Scientist: What is the target, and where does the binder sit?

Colleague: It is a bacterial SnoaL-like domain-containing protein. The site is mostly a face of beta strands, mixing nonpolar and charged side chains. Every structure and binding outcome here is computed, not measured.

Scientist: The target sequence is MVHITGSKDCGNSPKNLFAQDVAIALETGEIPTGMLSDDVVWHGRATGLIEGIAAVRQTMAKRPAVQSLVIDHAISHGKAAMANGIATLTDGTIRRFSHVFDFTSAKGNCVATITSYFVNRRREE

The starting design, an 87-residue helical minibinder, is DDDDDDEASKLIAKLFKIFKEYGQKILDKMAKKGIDDELEEIAEALIVLIAEAIKFIKNKGNAKDLKKAIKKAEKVFEKLLDEIDKQ

Folding the sequences together gives this model.
């Protein structure tokens, strides 16, 4: 079971909340139908360039399991959005991430492009 | 509203564009080079820069401060690209 804490600063903005949901989907690997366009393009640190929803889903199926996820911030402007946060993986790894998105339209209900960054920190504590 | 608000909106859009376009260039070069240890420092610098930009935008920085943030972001990206090219 993944413990998810959403951002406190999305307000009631549907686009900011959607950007948050996209970041959650990318970090958990559970991507709702319609969230990403069929022709989505994903530039990821670990994944390289991935094109198409089928390739994205196939890549996400291989992701490490997440124990908890905190979205610090999610923001949008026009057709662009960004979200960042921290994931704790089940092996204790602390993954700090940022995602930069473009939506398919200014409505902000479907993602056309994703650029993803992360850093893993060792938790020897 | 006033000129400062309109200029700030344009600068916010530019900041998003910078993170997208420079970020894609960095990720493409990293993929070609296969530099994993150097990627950790570069990825951390990008994440910190993005996090600060988001906080800055949410705190409603004025156009002067946004111009400084853009120039800082561009300098950091250019330095990271140069470091990757020298590998």
């Amino acid at each position: 079971m993944v413990h998810i804490t959403g951002s406190k600063d999305c307000g009631n903005s549907p686009k900011n909340l959607f950007a948050q949901d996209v970041a959650i989907a990318l970090e958990t690997g559970e991507i709702p139908t319609g969230m990403l366009s069929d022709d989505v393009v994903w530039h990821g640190r670990a994944t390289g360039l991935i094109e198409g929803i089928a390739a994205v889903r196939q890549t996400m199926a291989k992701r490490p399991a997440v124990q908890s996820l905190v979205i610090d911030h999610a923001i949008s402007h026009g057709k662009a959005a960004m979200a960042n946060g921290i994931a704790t993986l089940t092996d204790g790894t602390i993954r700090r991430f940022s995602h930069v998105f473009d939506f398919t339209s200014a409505k902000g209900n479907c993602v056309a492009t994703i650029t993803s960054y992360f850093v893993n920190r060792r938790r020897e504590e | 509203d006033d000129d400062d608000d309109d200029e700030a909106s344009k600068l916010i859009a530019k900041l998003f564009k910078i993170f997208k376009e420079y970020g894609q260039k960095i990720l493409d070069k990293m993929a070609k080079k296969g530099i994993d240890d150097e990627l950790e420092e570069i990825a951390e610098a990008l994440i910190v820069l993005i996090a600060e930009a988001i906080k800055f935008i949410k705190n409603k920085g004025n156009a002067k401060d946004l111009k400084k943030a853009i120039k800082k972001a561009e300098k950091v990206f250019e330095k990271l690209l140069d470091e990757i090219d020298k590998q």

What happens with Ile54Trp? The binder's Ile54, in helix 2, rests against target His73, Ile75 and Met82.

Colleague: It is predicted to impair binding severely. Tryptophan leaves His73 and reaches target Ser76, His77 and Ala81, while binder Gln24 loses its hydrogen bond to target Thr115. The ring is probably too bulky.

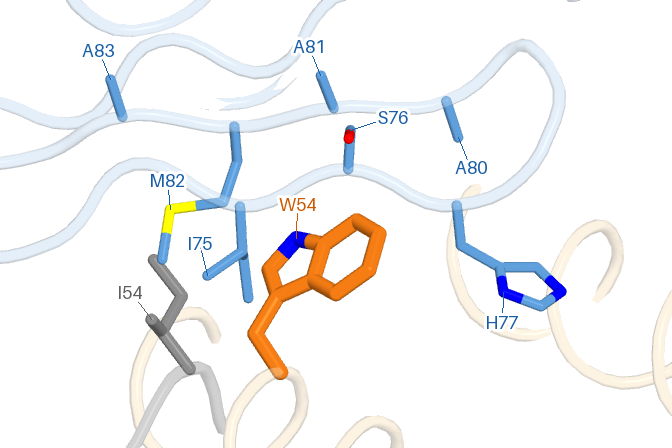
Ile54Trp near Ile75, His77 and Met82, with the old side chain gray, the new one orange and target residues blue. Each close-up shows one of several predicted models, with close polar atoms joined by dashes; the description keeps to bonds found in a majority of the models.

Scientist: And Asp2Lys/Leu39Ser? Binder Asp2 has no lasting contact, and Leu39 only grazes target Arg45.

Colleague: Predicted binding is essentially unchanged. Lys2 stays free and Ser39 still just brushes Arg45, so both positions seem peripheral.

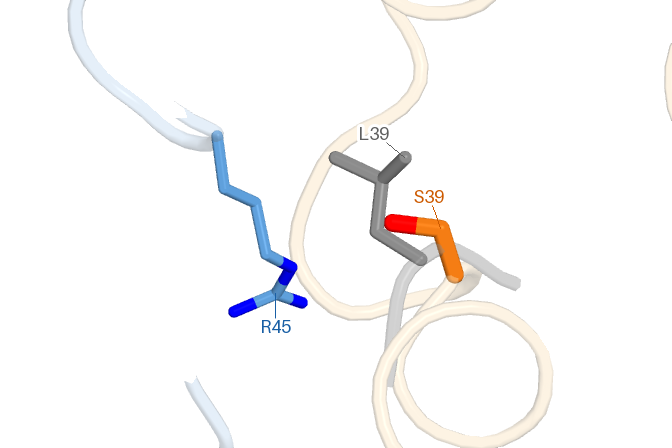
Leu39Ser beside target Arg45.

Scientist: What about Ile12Leu, where helix 1 meets target His77?

Colleague: That is predicted to impair binding. Leucine still touches His77, but binder Ser9 and Phe16 lose their hold on it. Isoleucine's shape may help seat its neighbors.

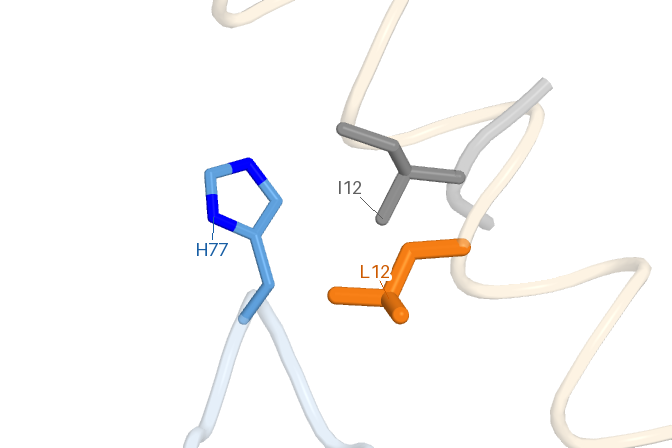
Ile12Leu beside target His77.

Scientist: Take Glu40Arg/Ile47Tyr, in helix 2. Glu40 forms a salt bridge with target Arg45, touches Val119 and hydrogen-bonds to the Asn120 backbone. Ile47 lies against target Arg96, Tyr117, Phe118 and Val119.

Colleague: The pair is predicted to impair binding. Arg40 keeps only Val119, and Tyr47 moves to target Asp72, Asn84 and Gly85. Charge reversal or added bulk could be responsible.

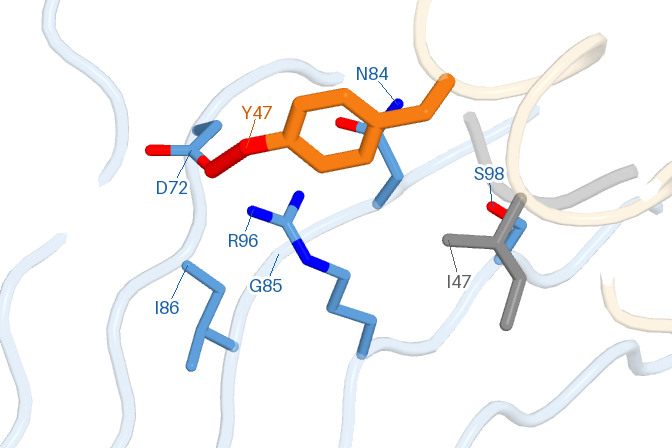
Ile47Tyr near target Asp72, Asn84 and Arg96, with the old binder laid onto the new pose.

Scientist: How about Phe16Tyr/Glu40Trp? Besides the Arg45 partner, this replaces the helix 1 ring lying across target Ile75, Ser76, His77, Ala80, Ala81 and Met82.

Colleague: This mutant is predicted to impair binding greatly. No reliable bound arrangement emerges, so there are no contacts to explain it.

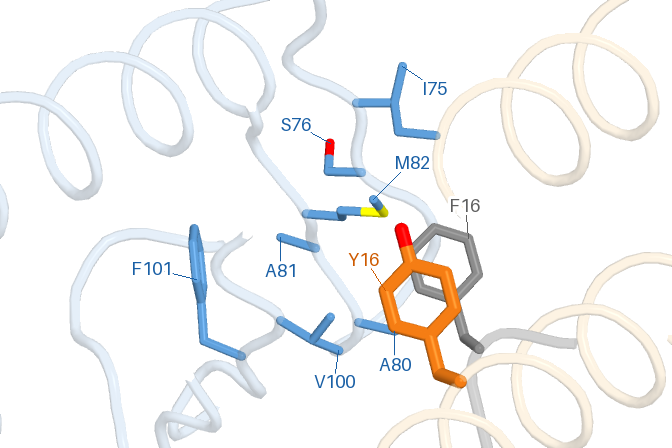
Phe16Tyr with target Ile75, Ala80 and Met82.

Scientist: And Glu40Met alone, at the position paired with target Arg45?

Colleague: It is predicted to impair binding. Methionine touches Arg45 and Val119 but offers neither the salt bridge nor the backbone hydrogen bond. A new bridge from binder Glu41 to target Arg121 apparently cannot compensate.

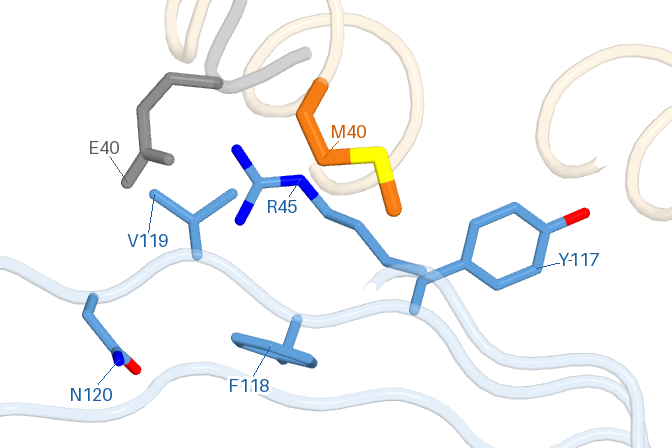
Glu40Met near target Arg45, Val119 and Asn120.

Scientist: What does Leu27Glu do? This helix 1 leucine contacts target His43, Gly44, Arg45 and Tyr117.

Colleague: The replacement is predicted to impair binding. Glutamate hydrogen-bonds to the Arg45 backbone but loses Tyr117. Nonpolar contact with that ring probably matters more.

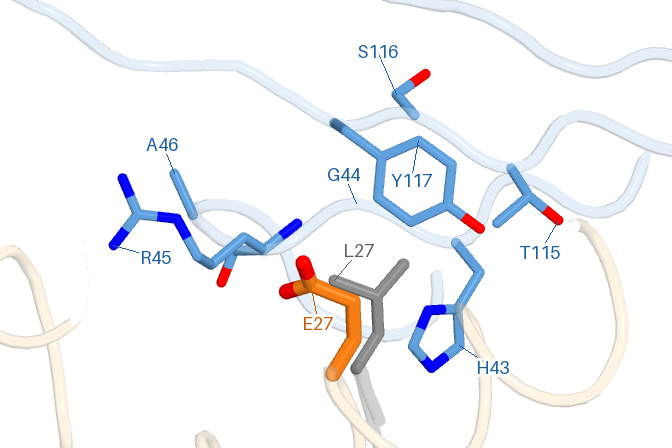
Leu27Glu among target His43, Arg45 and Tyr117.

Scientist: Consider Glu44Trp/Ile47Ala. Binder Glu44 pairs with target Arg121 and touches Val119, beside Ile47's patch around target Tyr117.

Colleague: Together they are predicted to impair binding sharply. Trp44 finds no stable partner, Ala47 merely skims target Asn84, and binder Glu40 switches from Arg45 to Arg121. Lost charge pairing and lost packing may both contribute.

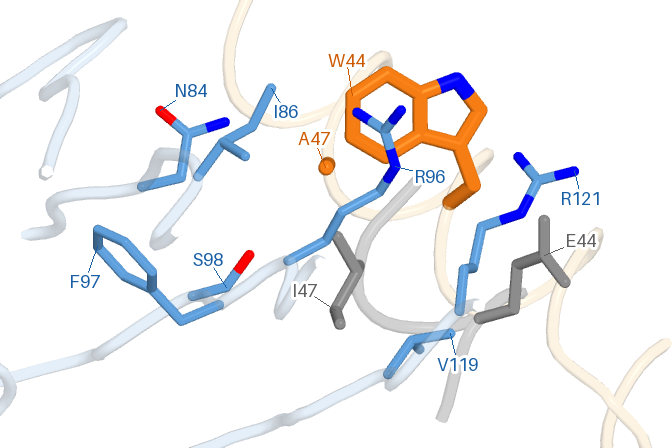
Glu44Trp/Ile47Ala near target Asn84, Arg96, Val119 and Arg121.

Scientist: And Glu44Leu/Ile54Leu, changing the partner of target Arg121 and the residue against target His73, Ile75 and Met82?

Colleague: They are predicted to impair binding heavily. Leu44 lies on target Arg96, Phe97, Tyr117 and Val119 without a salt bridge, and Leu54 loses steady contact. The binder seems to shift, though either replacement could cause that.

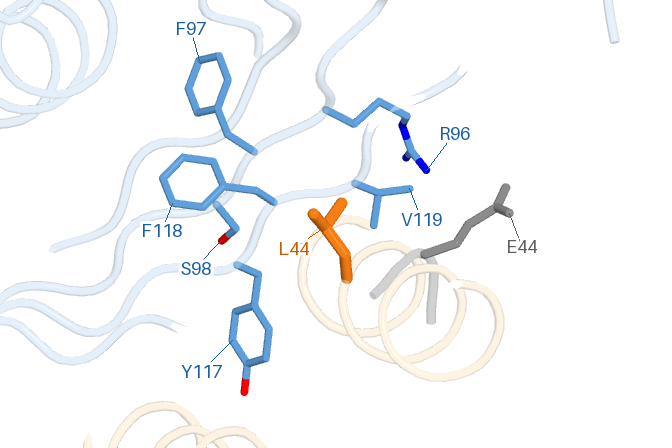
Glu44Leu near target Arg96, Tyr117 and Val119, with the old binder laid onto the new pose.

Scientist: What of Phe16Tyr/Leu27Val? Phe16 covers the patch around target Met82, and Leu27 spans target His43 to Arg45, plus Tyr117.

Colleague: This combination is predicted to impair binding. Tyr16 keeps Ala80 but moves toward target Val100 and hydrogen-bonds to Asp102, while Val27 retains only Tyr117. The hydroxyl may draw the ring off its patch, and valine may be too short.

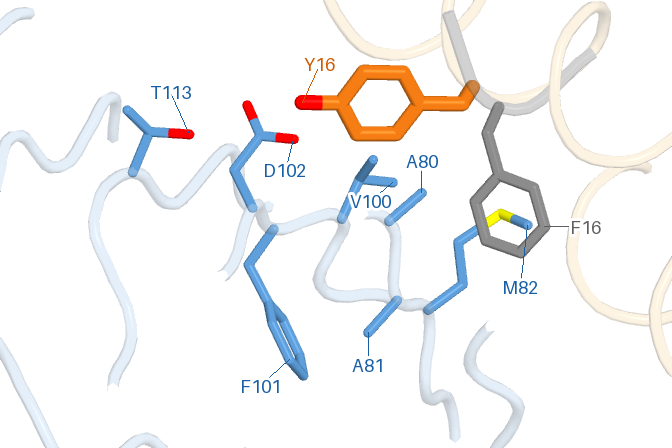
Phe16Tyr near target Ala80, Val100 and Asp102.

Scientist: And Lys58His, at the end of helix 2? Lysine forms a salt bridge with target Asp9, touches Ile75 and hydrogen-bonds to the Asp9 and Ala74 backbones.

Colleague: It is predicted to impair binding. Histidine keeps the packing and the Ala74 bond but loses the polar links to Asp9, probably because it is shorter and mostly neutral.

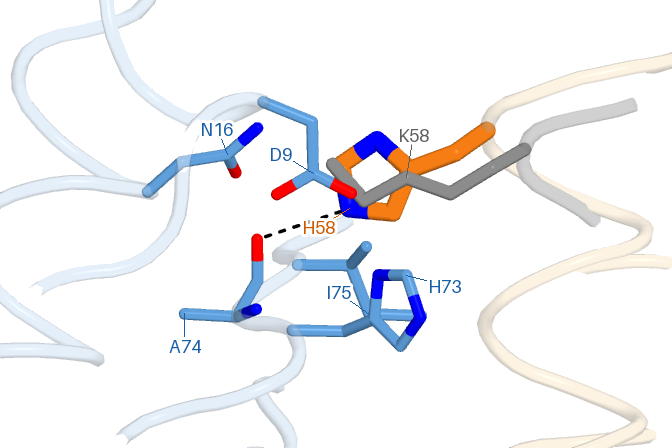
Lys58His near target Asp9, Ala74 and Ile75.

Scientist: What about Ala43Glu? This helix 2 alanine sits against target Arg45.

Colleague: The prediction leaves binding about where it was. Glu43 bridges to Arg45 and hydrogen-bonds to the target's Phe118 backbone, but binder Glu40 gives up its own bridge. One acid seems simply to stand in for the other.

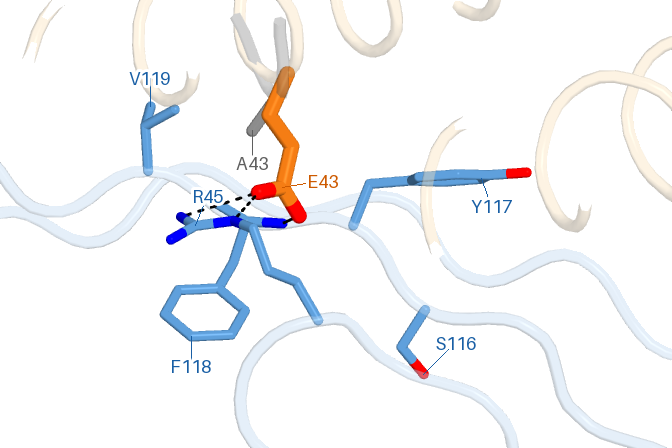
Ala43Glu near target Arg45, Tyr117 and Phe118.

Scientist: And Lys20Tyr, where helix 1 forms a salt bridge with target Asp102?

Colleague: That is predicted to impair binding drastically. The binder has no dependable placement, so lost charge and added bulk are only possible explanations.

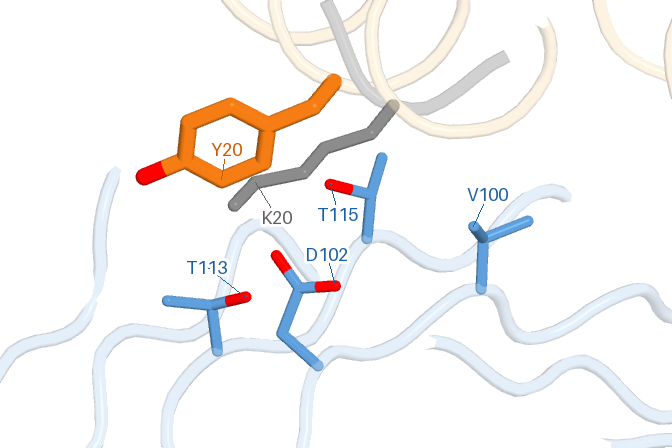
Lys20Tyr with target Val100, Asp102 and Thr113.

Scientist: How does Ile54His fare, against target His73, Ile75 and Met82?

Colleague: Histidine is predicted to impair binding. It keeps those partners, but binder Lys55 loses His73 and Lys58 loses Ile75. Given the tryptophan and leucine mutants, this spot seems to prefer isoleucine's particular nonpolar shape.

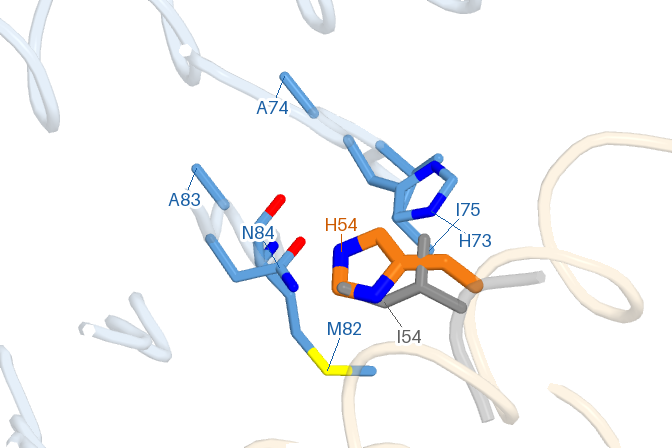
Ile54His among target His73, Ile75 and Met82.

Scientist: And Glu40Trp by itself, replacing the acid that meets target Arg45, Val119 and Asn120?

Colleague: Even alone, it is predicted to impair binding severely. Tryptophan leaves Arg45 for target Arg96, Val119 and Arg121, and binder Ile47 loses target Tyr117. Bulk probably compounds the missing charge. This could suffice to explain the Phe16Tyr/Glu40Trp result.

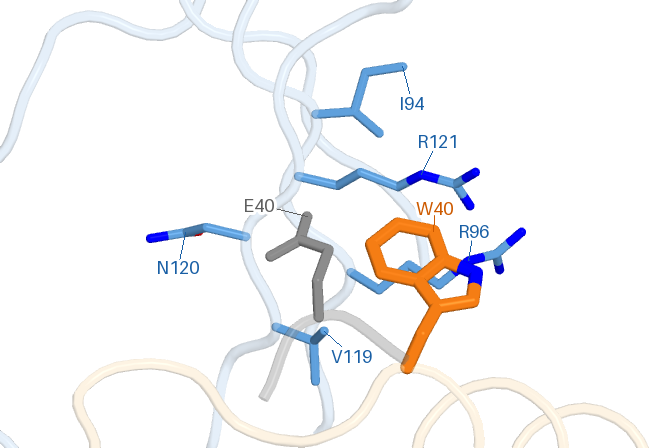
Glu40Trp near target Arg96, Val119 and Arg121, with the old binder laid onto the new pose.

Scientist: What about Ile47His, in the patch formed by target Arg96, Tyr117, Phe118 and Val119?

Colleague: It is predicted to impair binding. Histidine hydrogen-bonds to target Arg96, Ser98 and the Phe97 backbone, but abandons Tyr117 through Val119. The new bonds apparently do not repay the lost nonpolar packing.

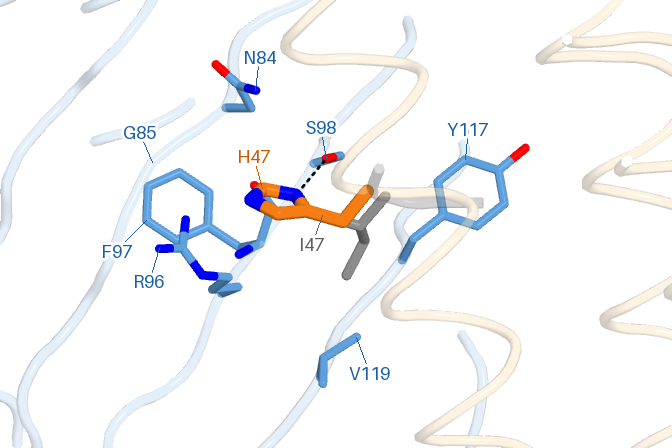
Ile47His near target Arg96, Phe97 and Ser98.

Scientist: And Ile50Val? This helix 2 isoleucine touches target Ser98 and Tyr117.

Colleague: It is predicted to improve binding and becomes the running best. Valine keeps both partners, while binder Leu27 gains target Ser116 and Lys55 loses target His73. A smaller side chain may let the helix settle, though the contacts don't establish that.

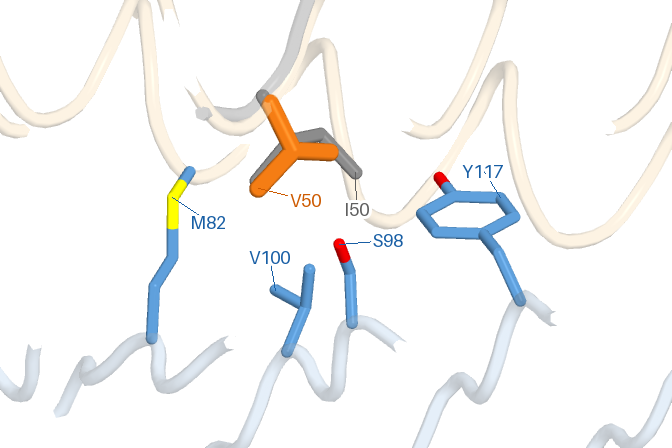
Ile50Val beside target Ser98 and Tyr117.

Scientist: On that background, what about Ile47Val/Val48Asp? Ile47 now touches target Arg96, Phe97, Ser98, Tyr117 and Phe118, while Val48 has no regular partner.

Colleague: The pair is predicted to improve binding and joins Ile50Val in the running best. Val47 contacts Arg96 and Tyr117 through Val119, Asp48 forms a salt bridge with Arg96, and binder Phe77 reaches Tyr117. A snugger fit and the added charge pair are both plausible, but neither is isolated.

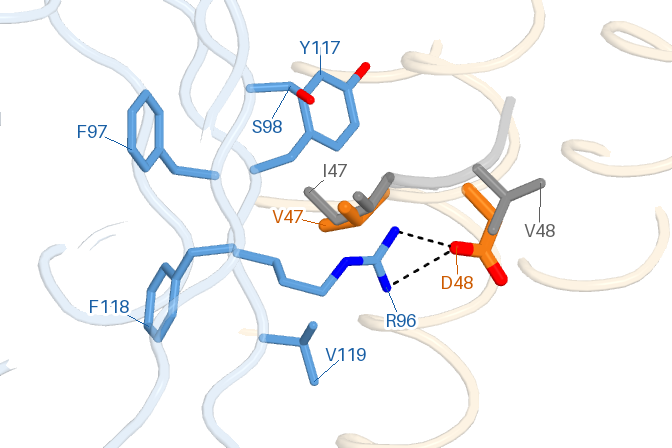
Ile47Val/Val48Asp near target Arg96, Tyr117 and Val119.

Scientist: And Ile12Ser/Phe77Leu? Ile12 leans on target His77, and binder Phe77, in helix 3, on target Tyr117.

Colleague: Against the running best, this is predicted to impair binding greatly. Neither new residue holds a contact, and binder Val47 loses target Val119. Both side chains may be too small, though their shares are unknown.

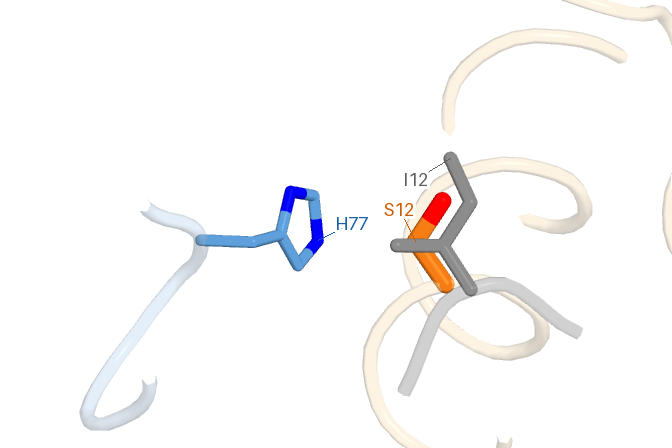
Ile12Ser beside target His77.

Scientist: Which design is best overall?

Colleague: The one carrying Ile47Val/Val48Asp/Ile50Val. It is predicted to improve binding greatly over the start, with a confidently modelled interface. Its sequence is DDDDDDEASKLIAKLFKIFKEYGQKILDKMAKKGIDDELEEIAEALVDLVAEAIKFIKNKGNAKDLKKAIKKAEKVFEKLLDEIDKQ

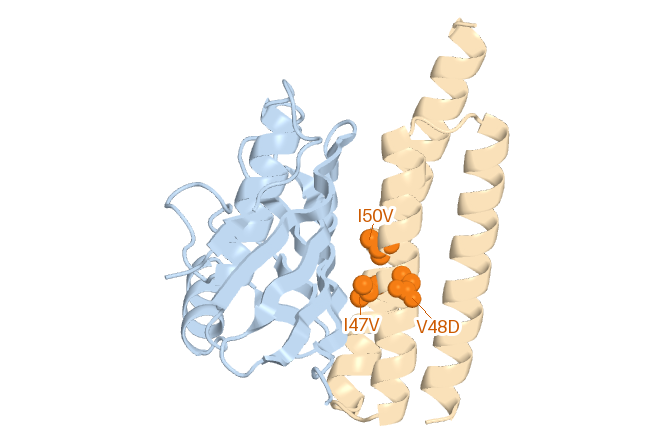
The final complex, with the target pale blue, the binder pale orange and side chains that differ from the start as orange spheres.

Scientist: So what does this target want from a binder?

Colleague: The predictions favor closely fitting nonpolar side chains flanked by complementary charges. Binder Ile12, Phe16 and Ile54 cover the target surface around Ile75, His77 and Met82. Leu27, Val47, Val50 and Phe77 gather around target Tyr117, with small branched residues suiting positions 47 and 50.

Around those, the predictions favor binder acids at 40, 44 and 48, facing target Arg45, Arg121 and Arg96, and lysines at 20 and 58, facing target Asp102 and Asp9. Support for positions 16, 44, 47, 48 and 77 rests partly or wholly on combined replacements. They disfavor rings at 20, 40, 47 and 54, removing a charge pair without a substitute, and trading nonpolar packing for hydrogen bonds.